Mutational analysis of a nanobody against a response regulator receiver domain

The starting design is a nanobody (VHH) set against the receiver domain of a response regulator from Alphaproteobacteria. Structures and effects on binding alike come from computation, and none has been measured. Residues are numbered sequentially along each chain, without an antibody numbering scheme.

Target: MKQQLVSIVEDDRFFRESMERLLRSLGYKVHAFPSASQFLSSPHLGETACLIADVNMPGMTGLALYKQLVDTGRRIPTILVTAFPNDIDRARALADGVVLYLAKPVDHSTLTQCLSEILAP

Starting design: EVQLVESGGGLVQPGGSLRLSCAASGSISRILLKAWYRQAPGKGRELVAGILSFGTTNYADSVKGRFTISRDNAKNTLYLQMNSLRPEDTAVYYCAFYSWDESLGEWIFYWGQGTLVTVSS

Computed backbone of the complex, before any changes:
Amino acid sequence: MKQQLVSIVEDDRFFRESMERLLRSLGYKVHAFPSASQFLSSPHLGETACLIADVNMPGMTGLALYKQLVDTGRRIPTILVTAFPNDIDRARALADGVVLYLAKPVDHSTLTQCLSEILAP
Amino acid sequence: EVQLVESGGGLVQPGGSLRLSCAASGSISRILLKAWYRQAPGKGRELVAGILSFGTTNYADSVKGRFTISRDNAKNTLYLQMNSLRPEDTAVYYCAFYSWDESLGEWIFYWGQGTLVTVSS
């Protein structure tokens, strides 16, 4: 079975590297990016089977990143994570089709279940 | 082909109840999310309630405690029990499934045509 790519977009280095290690231990191929612009300019953008993005990032937010992907026709199942959850952003994300909106620290059980459903063979 | 058909909408007085149903037919592959969305005239679409394949539910804050999403997998049907209805709940309600499309190799949303709910004296 080919490894499916999970892309992580997170400006916090500690969280980014921690998530990268977790996902690789689960058997996924992982590319991690410190910004939305680096993700969007990646030559492997089209390979991304699932996106995990932080909401609060300098420049382009995770919500703006998701909106741009949808507007350009990219239907990547997306999980947004945030240290500062709020009901307005959550409602907007879910209305736009984001799969999950999760507060940090991320519940690993919920994340793992979601990934296994998105990336099932 | 996948078809979603909503029923159970209508005119109801404030404080009343309605139960919406969504019957799914056709060859439906992996379903990640089953949800109810609504759109009031002149407003954007919003998620009302959703249930992920692994059981996690999400509700809009405005409906928490009043609306309950449920599913009957044997009947391939999704429900929304709507209690304590308010004029602000007036909208067209849409059933939606976020499912893997084998022919496209993508996750896509399937939508019903909608059922109108009017809450008025």
């Amino acid at each position: 079975m080919k490894q499916q790519l999970v892309s992580i977009v997170e400006d916090d280095r500690f969280f980014r590297e921690s998530m990268e290690r977790l996902l690789r231990s689960l058997g996924y191929k992982v590319h991690a990016f410190p910004s939305a612009s680096q993700f969007l300019s990646s030559p492997h953008l089209g390979e991304t089977a699932c996106l995990i993005a932080d909401v609060n990032m300098p420049g382009m937010t995770g919500l703006a990143l998701y909106k741009q992907l949808v507007d350009t026709g990219r239907r990547i199942p997306t999980i947004l994570v945030t240290a500062f959850p709020n009901d307005i952003d959550r409602a907007r994300a879910l209305a736009d089709g984001v799969v999950l909106y999760l507060a940090k620290p991320v519940d690993h059980s919920t994340l793992t279940q979601c990934l296994s459903e998105i990336l099932a063979p | 082909e996948v078809q979603l058909v909503e029923s159970g909408g209508g005119l109801v007085q404030p404080g009343g109840s309605l139960r919406l149903s969504c019957a799914a037919s056709g060859s439906i592959s992996r379903i990640l999310l089953k949800a109810w969305y609504r759109q009031a005239p002149g407003k954007g679409r919003e998620l009302v309630a959703g249930i992920l394949s692994f059981g996690t539910t999400n509700y809009a804050d405005s409906v928490k405690g009043r609306f309950t999403i449920s599913r009957d997998n044997a009947k391939n049907t999704l429900y929304l029990q709507m209690n304590s209805l308010r004029p602000e709940d007036t909208a067209v309600y849409y059933c939606a499934f976020y499912s893997w499309d084998e022919s496209l190799g993508e996750w896509i949303f399937y939508w019903g045509q909608g059922t109108l709910v009017t809450v008025s004296s």

The nanobody uses all three CDRs and part of its framework. CDR1 reaches the target's C-terminal residues I118 and A120. CDR2 lies against target L100 and the helix bearing Q113, C114 and E117, and extends to R90. CDR3 covers the target's loop residues R75, P77, G97 and V99, while framework Y37 and L47 meet the target helix at L94. Mutations are always in the nanobody, and each design is built from, and compared with, the best one so far, called the incumbent.

The first design is L52M+F54I+Y98R+E106A. In CDR2, L52 rests on target L100 and F54 on Q113 and C114; in CDR3, Y98 contacts target V99 and E106 grazes R75. The combination is predicted to be strongly unfavorable for binding, and the starting design is kept. No reliable complex emerges. Removing two aromatic rings and placing a charge beside a valine could disrupt the packing, but no single mutation can be blamed.

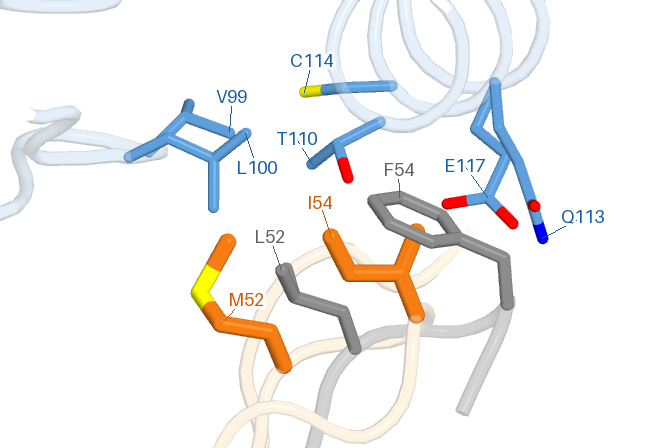
F54I and L52M near target L100, Q113 and C114, with old side chains in gray, new ones in orange and target residues in blue. Each close-up shows one of several predicted models, with close polar atoms joined by dashes; some don't hold up in repeat predictions, and the text doesn't count them.

F109D replaces a CDR3 ring that lies against target G97. Predicted binding to the target is higher, and this design becomes the incumbent. D109 forms a salt bridge with target R75, and nanobody Y98 now contacts that arginine and hydrogen bonds to its backbone. These gains appear to outweigh the loss of the Y37 hydrogen bond to target L94 and the I108 contact with R75.

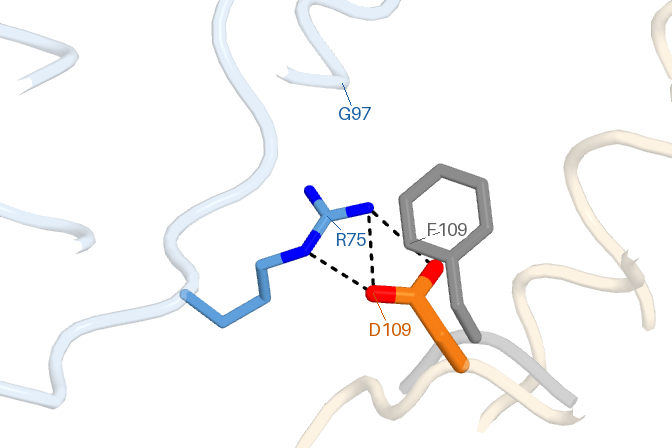
F109D with target R75 and G97.

S53L alters a CDR2 serine that hydrogen bonds to target E117. The mutant is expected to bind far less avidly than the incumbent and is dropped. Its placement on the target becomes uncertain. Leucine cannot donate the side-chain hydrogen bond and probably crowds the carboxylate, which suggests that this site suits a small polar residue.

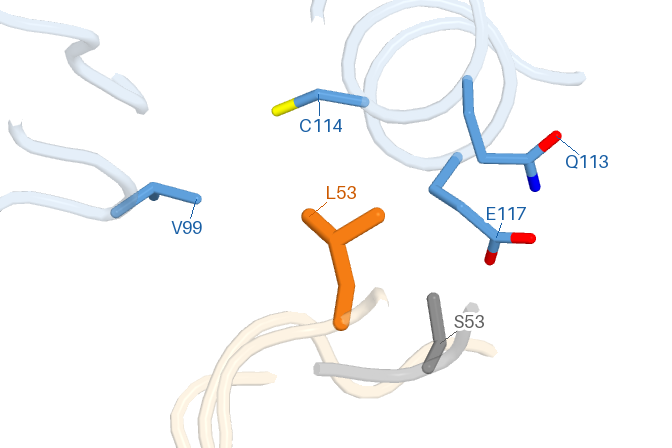
S53L with target V99, Q113, C114 and E117.

L32K+F54Y+N58Q+D109L spans all three CDRs. L32 contacts target V99 and I118, F54 lies along Q113, C114 and E117, N58 hydrogen bonds to R90 and touches L94, and D109 pairs with R75. Following these mutations, the modelled complex is much less stable, and the incumbent stands. With no dependable structure, the cause is unresolved, although the lost salt bridge and a lysine among hydrophobic residues are both candidates.

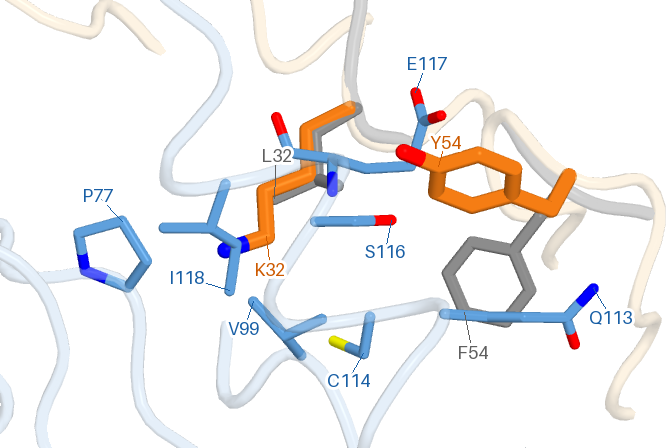
L32K and F54Y laid onto the earlier design's pose, near target V99, Q113, C114, E117 and I118.

T56L+D109W changes a CDR2 threonine with no consistent target contact and the aspartate paired with target R75. The pair is computed to be favorable for binding and is carried forward. L56 brushes target L100 and T110, and W109 lies against G97, where the lack of a side chain leaves room for a flat ring. Nanobody E106 takes over the salt bridge to R75, while Y98 loses its contacts there. Y37 regains its hydrogen bond to the target L94 backbone, and W107 adds one to the I118 backbone. The gain may come from adding packing while keeping R75 paired, but the two mutations are not separated.

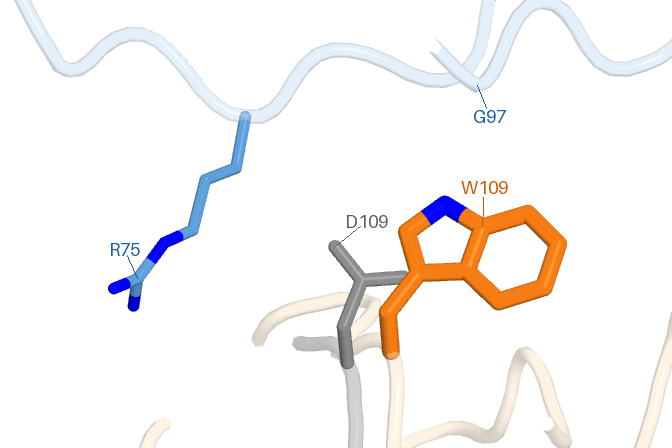
D109W with target R75 and G97.

L32K is next made alone, at a CDR1 leucine that now sits against target V99, E117 and I118. Computed binding is much lower, so L32 stays. The model no longer settles on a binding mode. Although E117 offers an opposite charge, burying a lysine beside V99 and I118 probably costs more than any pairing returns. This mutation could by itself account for the result of the earlier design containing it.

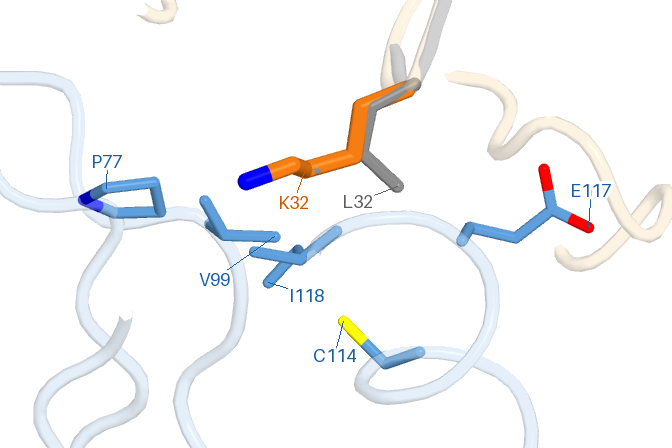
L32K laid onto the earlier design's pose, with target P77, V99, C114, E117 and I118.

In L33T+Y98F+E106D+W109L, the original L33 skims target V99, Y98 contacts P77 and V99, E106 pairs with R75, and W109 covers G97. This mutant should bind less avidly than the incumbent, according to the prediction, and is set aside. T33 and F98 keep their predecessors' contacts, but the shorter D106 only grazes R75 and L109 has no lasting partner. The W107 hydrogen bond to target I118 and the I108 contact with R75 also disappear. Reduced reach in CDR3 is a plausible explanation.

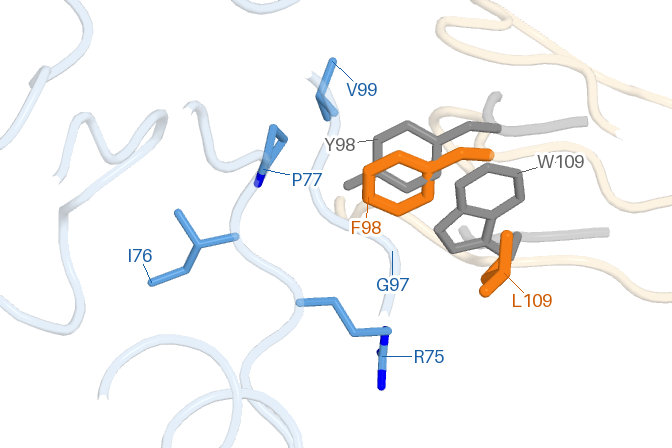
Y98F and W109L with target R75, P77, G97 and V99.

The next design is R30Y+L52Y+Y59E+L104E. R30 hydrogen bonds to the backbone of target A120 and P121, L52 touches L100, the Y59 backbone hydrogen bonds to R90, and L104 makes no regular contact. The modelled complex is about equally stable, and the incumbent is retained. Y30 lies against A120 and P121 without the hydrogen bonds, while Y52 contacts V99 and L100 and hydrogen bonds to the V99 backbone. Neither new glutamate engages the target. Added packing, including that of nanobody W100 and W107 on target P121, may offset the lost polar contacts.

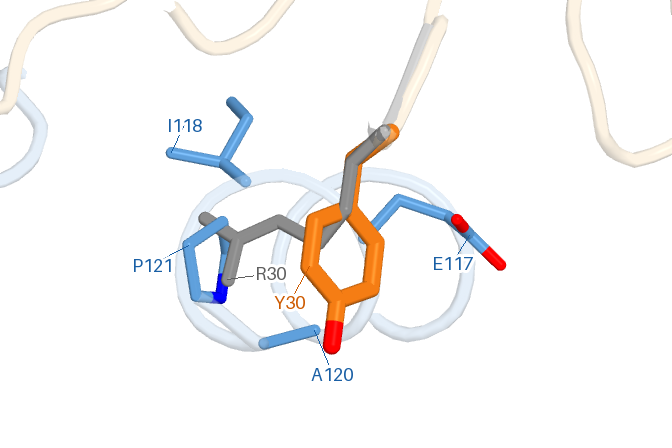
R30Y with target E117, I118, A120 and P121.

I108L exchanges a CDR3 residue resting on target R75 for its isomer. The mutation is predicted to be neutral for binding and is not adopted here. L108 makes the same contact, suggesting that either aliphatic shape can lie along the arginine.

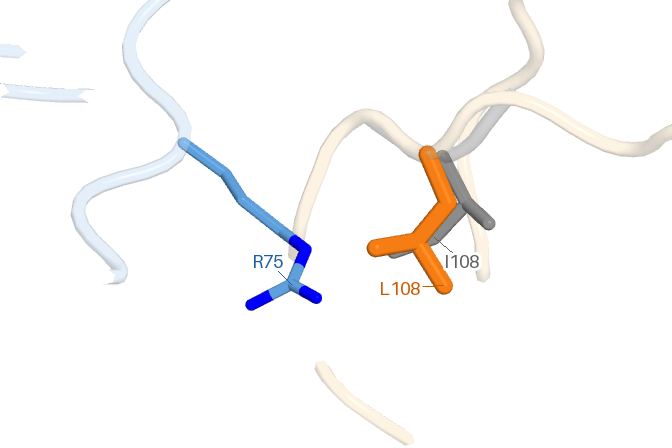
I108L with target R75.

F54D+L56P+L104I+I108L affects the ring on target Q113 and C114, the leucine at the edge of L100 and T110, the unengaged L104, and the isoleucine on R75. Predicted binding is far lower, and the design is discarded. No trustworthy pose is found. F54D is a reasonable suspect, since it removes a large nonpolar surface and brings a negative charge near target E117, but proline may also distort CDR2.

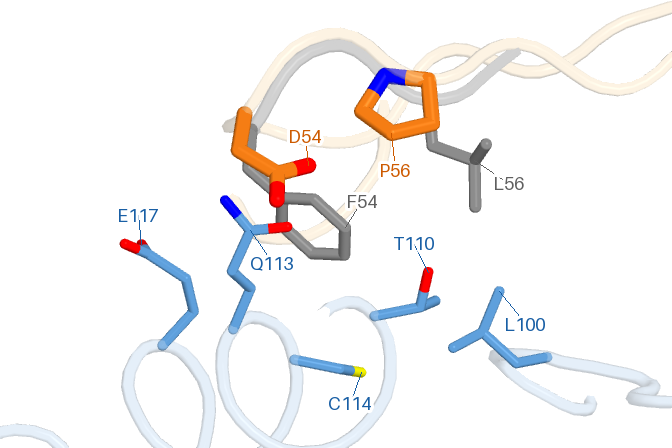
F54D and L56P laid onto the earlier design's pose, with target L100, T110, Q113, C114 and E117.

L52F+N58I+S99K+I108L follows. Beforehand, L52 contacts target L100, N58 hydrogen bonds to R90, S99 in CDR3 has no stable partner, and I108 touches R75. The mutant is expected to bind more avidly and becomes the incumbent. F52 spans target V99 and L100, I58 trades the hydrogen bond for packing against L94, L108 stays on R75, and K99 remains out of contact. Some packing is lost elsewhere, at nanobody R30, L32 and W109. Better coverage of the hydrophobic surface from L94 to L100 may explain the gain, although this design cannot apportion it.

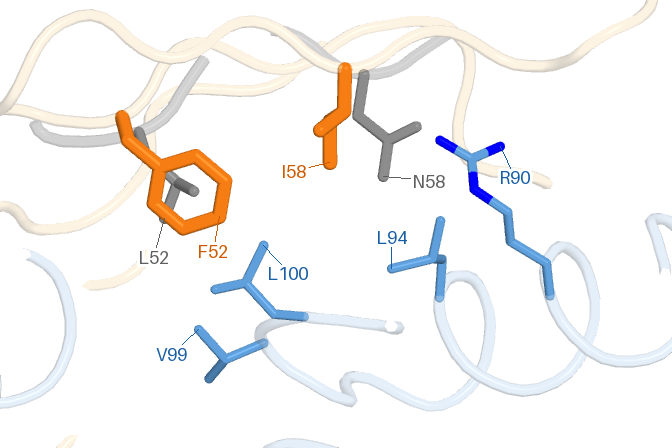
L52F and N58I with target R90, L94, V99 and L100.

F52V+L56Y+Y98H+W109Y replaces F52 on target V99 and L100, L56 beside L100 and T110, Y98 on V99, and W109, which now only brushes G97. The predicted complex is much less stable, leaving the incumbent in place. Its geometry is too uncertain to assign contacts. Smaller side chains at positions 52 and 98 may leave V99 poorly covered, though the other mutations could contribute.

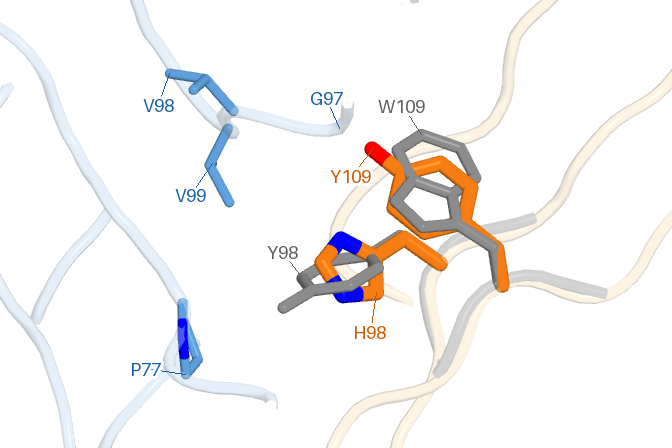
Y98H and W109Y laid onto the earlier design's pose, with target P77, G97, V98 and V99.

L56P+E106N changes the leucine lightly touching target L100 and T110 and the glutamate paired with R75. The pair is computed to be unfavorable for binding and is not kept. P56 makes no persistent contact, and N106 hydrogen bonds to the R75 backbone in place of the salt bridge. As in the design containing E106D, loss of the charge pair accompanies weaker predicted binding, but neither design isolates it.

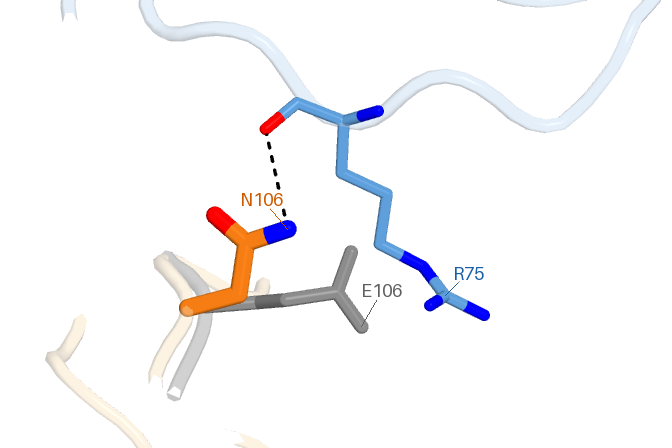
E106N with target R75.

In F54I+L56F+Y59F+Y98K, the outgoing F54 contacts target Q113 and C114, L56 skims L100 and T110, Y59 binds R90 through its backbone, and Y98 lies on V99. Modelled binding is much lower, and the incumbent is unchanged. No credible complex is obtained. Like the first design, this one puts isoleucine at position 54 and a positive charge at 98, so either feature may be responsible.

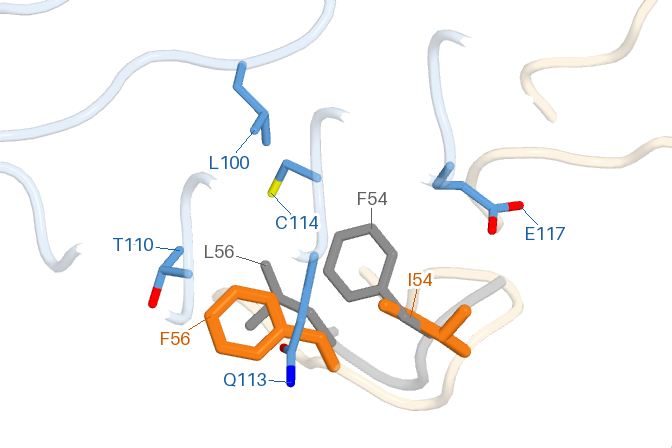
F54I and L56F with target L100, T110, Q113, C114 and E117.

F52I alone replaces the ring spanning target V99 and L100. The mutant is predicted to bind less avidly than the incumbent, so F52 remains. I52 keeps only the L100 contact, while nanobody L32 returns to target V99 and W109 to G97. A side chain branched close to the backbone may fit this site poorly.

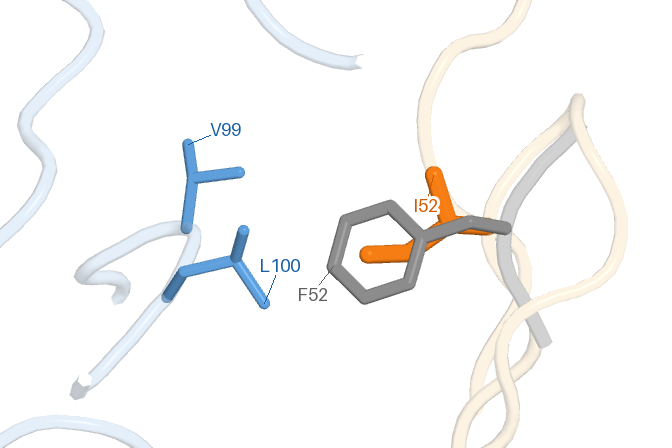
F52I with target V99 and L100.

F52L restores the original residue in place of that same ring on target V99 and L100. The modelled complex is about equally stable, and the incumbent is retained. The contacts shift just as they do with isoleucine, so they do not explain the difference between the isomers; branching remains a possible cause. Since F52L here and I108L earlier are both neutral, the gain from L52F+N58I+S99K+I108L more likely involves N58I, which contacts the target, or an indirect effect of S99K.

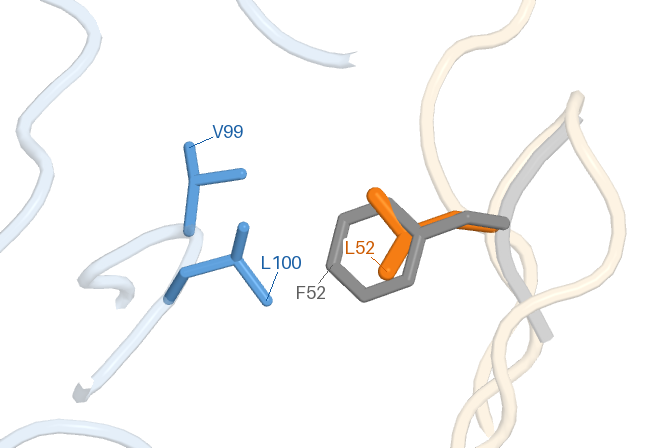
F52L with target V99 and L100.

The best design overall carries L52F+T56L+N58I+S99K+I108L+F109W relative to the start. Its interface is modelled with confidence, and its predicted binding is far better than that of the starting design.

Final design: EVQLVESGGGLVQPGGSLRLSCAASGSISRILLKAWYRQAPGKGRELVAGIFSFGLTIYADSVKGRFTISRDNAKNTLYLQMNSLRPEDTAVYYCAFYKWDESLGEWLWYWGQGTLVTVSS

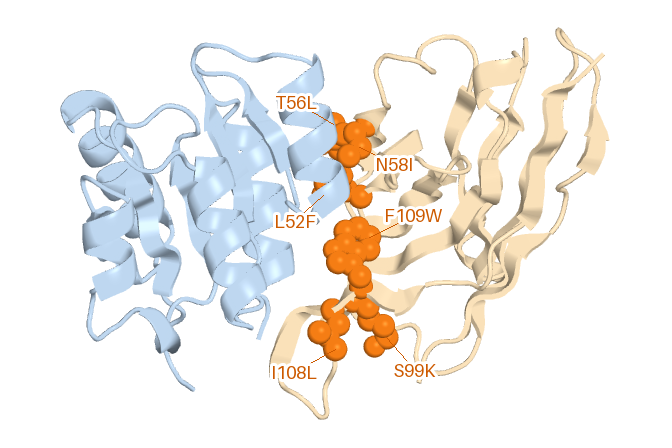
The whole final complex, with the target in pale blue, the nanobody in pale orange and side chains that differ from the start as orange spheres.

For this target, the predictions favor hydrophobic coverage of L94, V99, L100 and I118, with polar partners for E117 and R75. The firmest evidence, from single mutations, supports leucine over lysine at nanobody position 32, serine over leucine at 53, and phenylalanine or leucine over isoleucine at 52. Target R75 appears to reward an acidic partner within reach, either D109 or, alongside W109, E106, while position 108 accepts leucine or isoleucine. Evidence from combined mutations is weaker, but it favors an aliphatic residue at 58 against target L94 and retention of F54 on the Q113 and C114 helix and Y98 on V99. The predictions argue against placing charges on the hydrophobic patch, putting nonpolar bulk at position 53, and leaving target R75 without a salt bridge.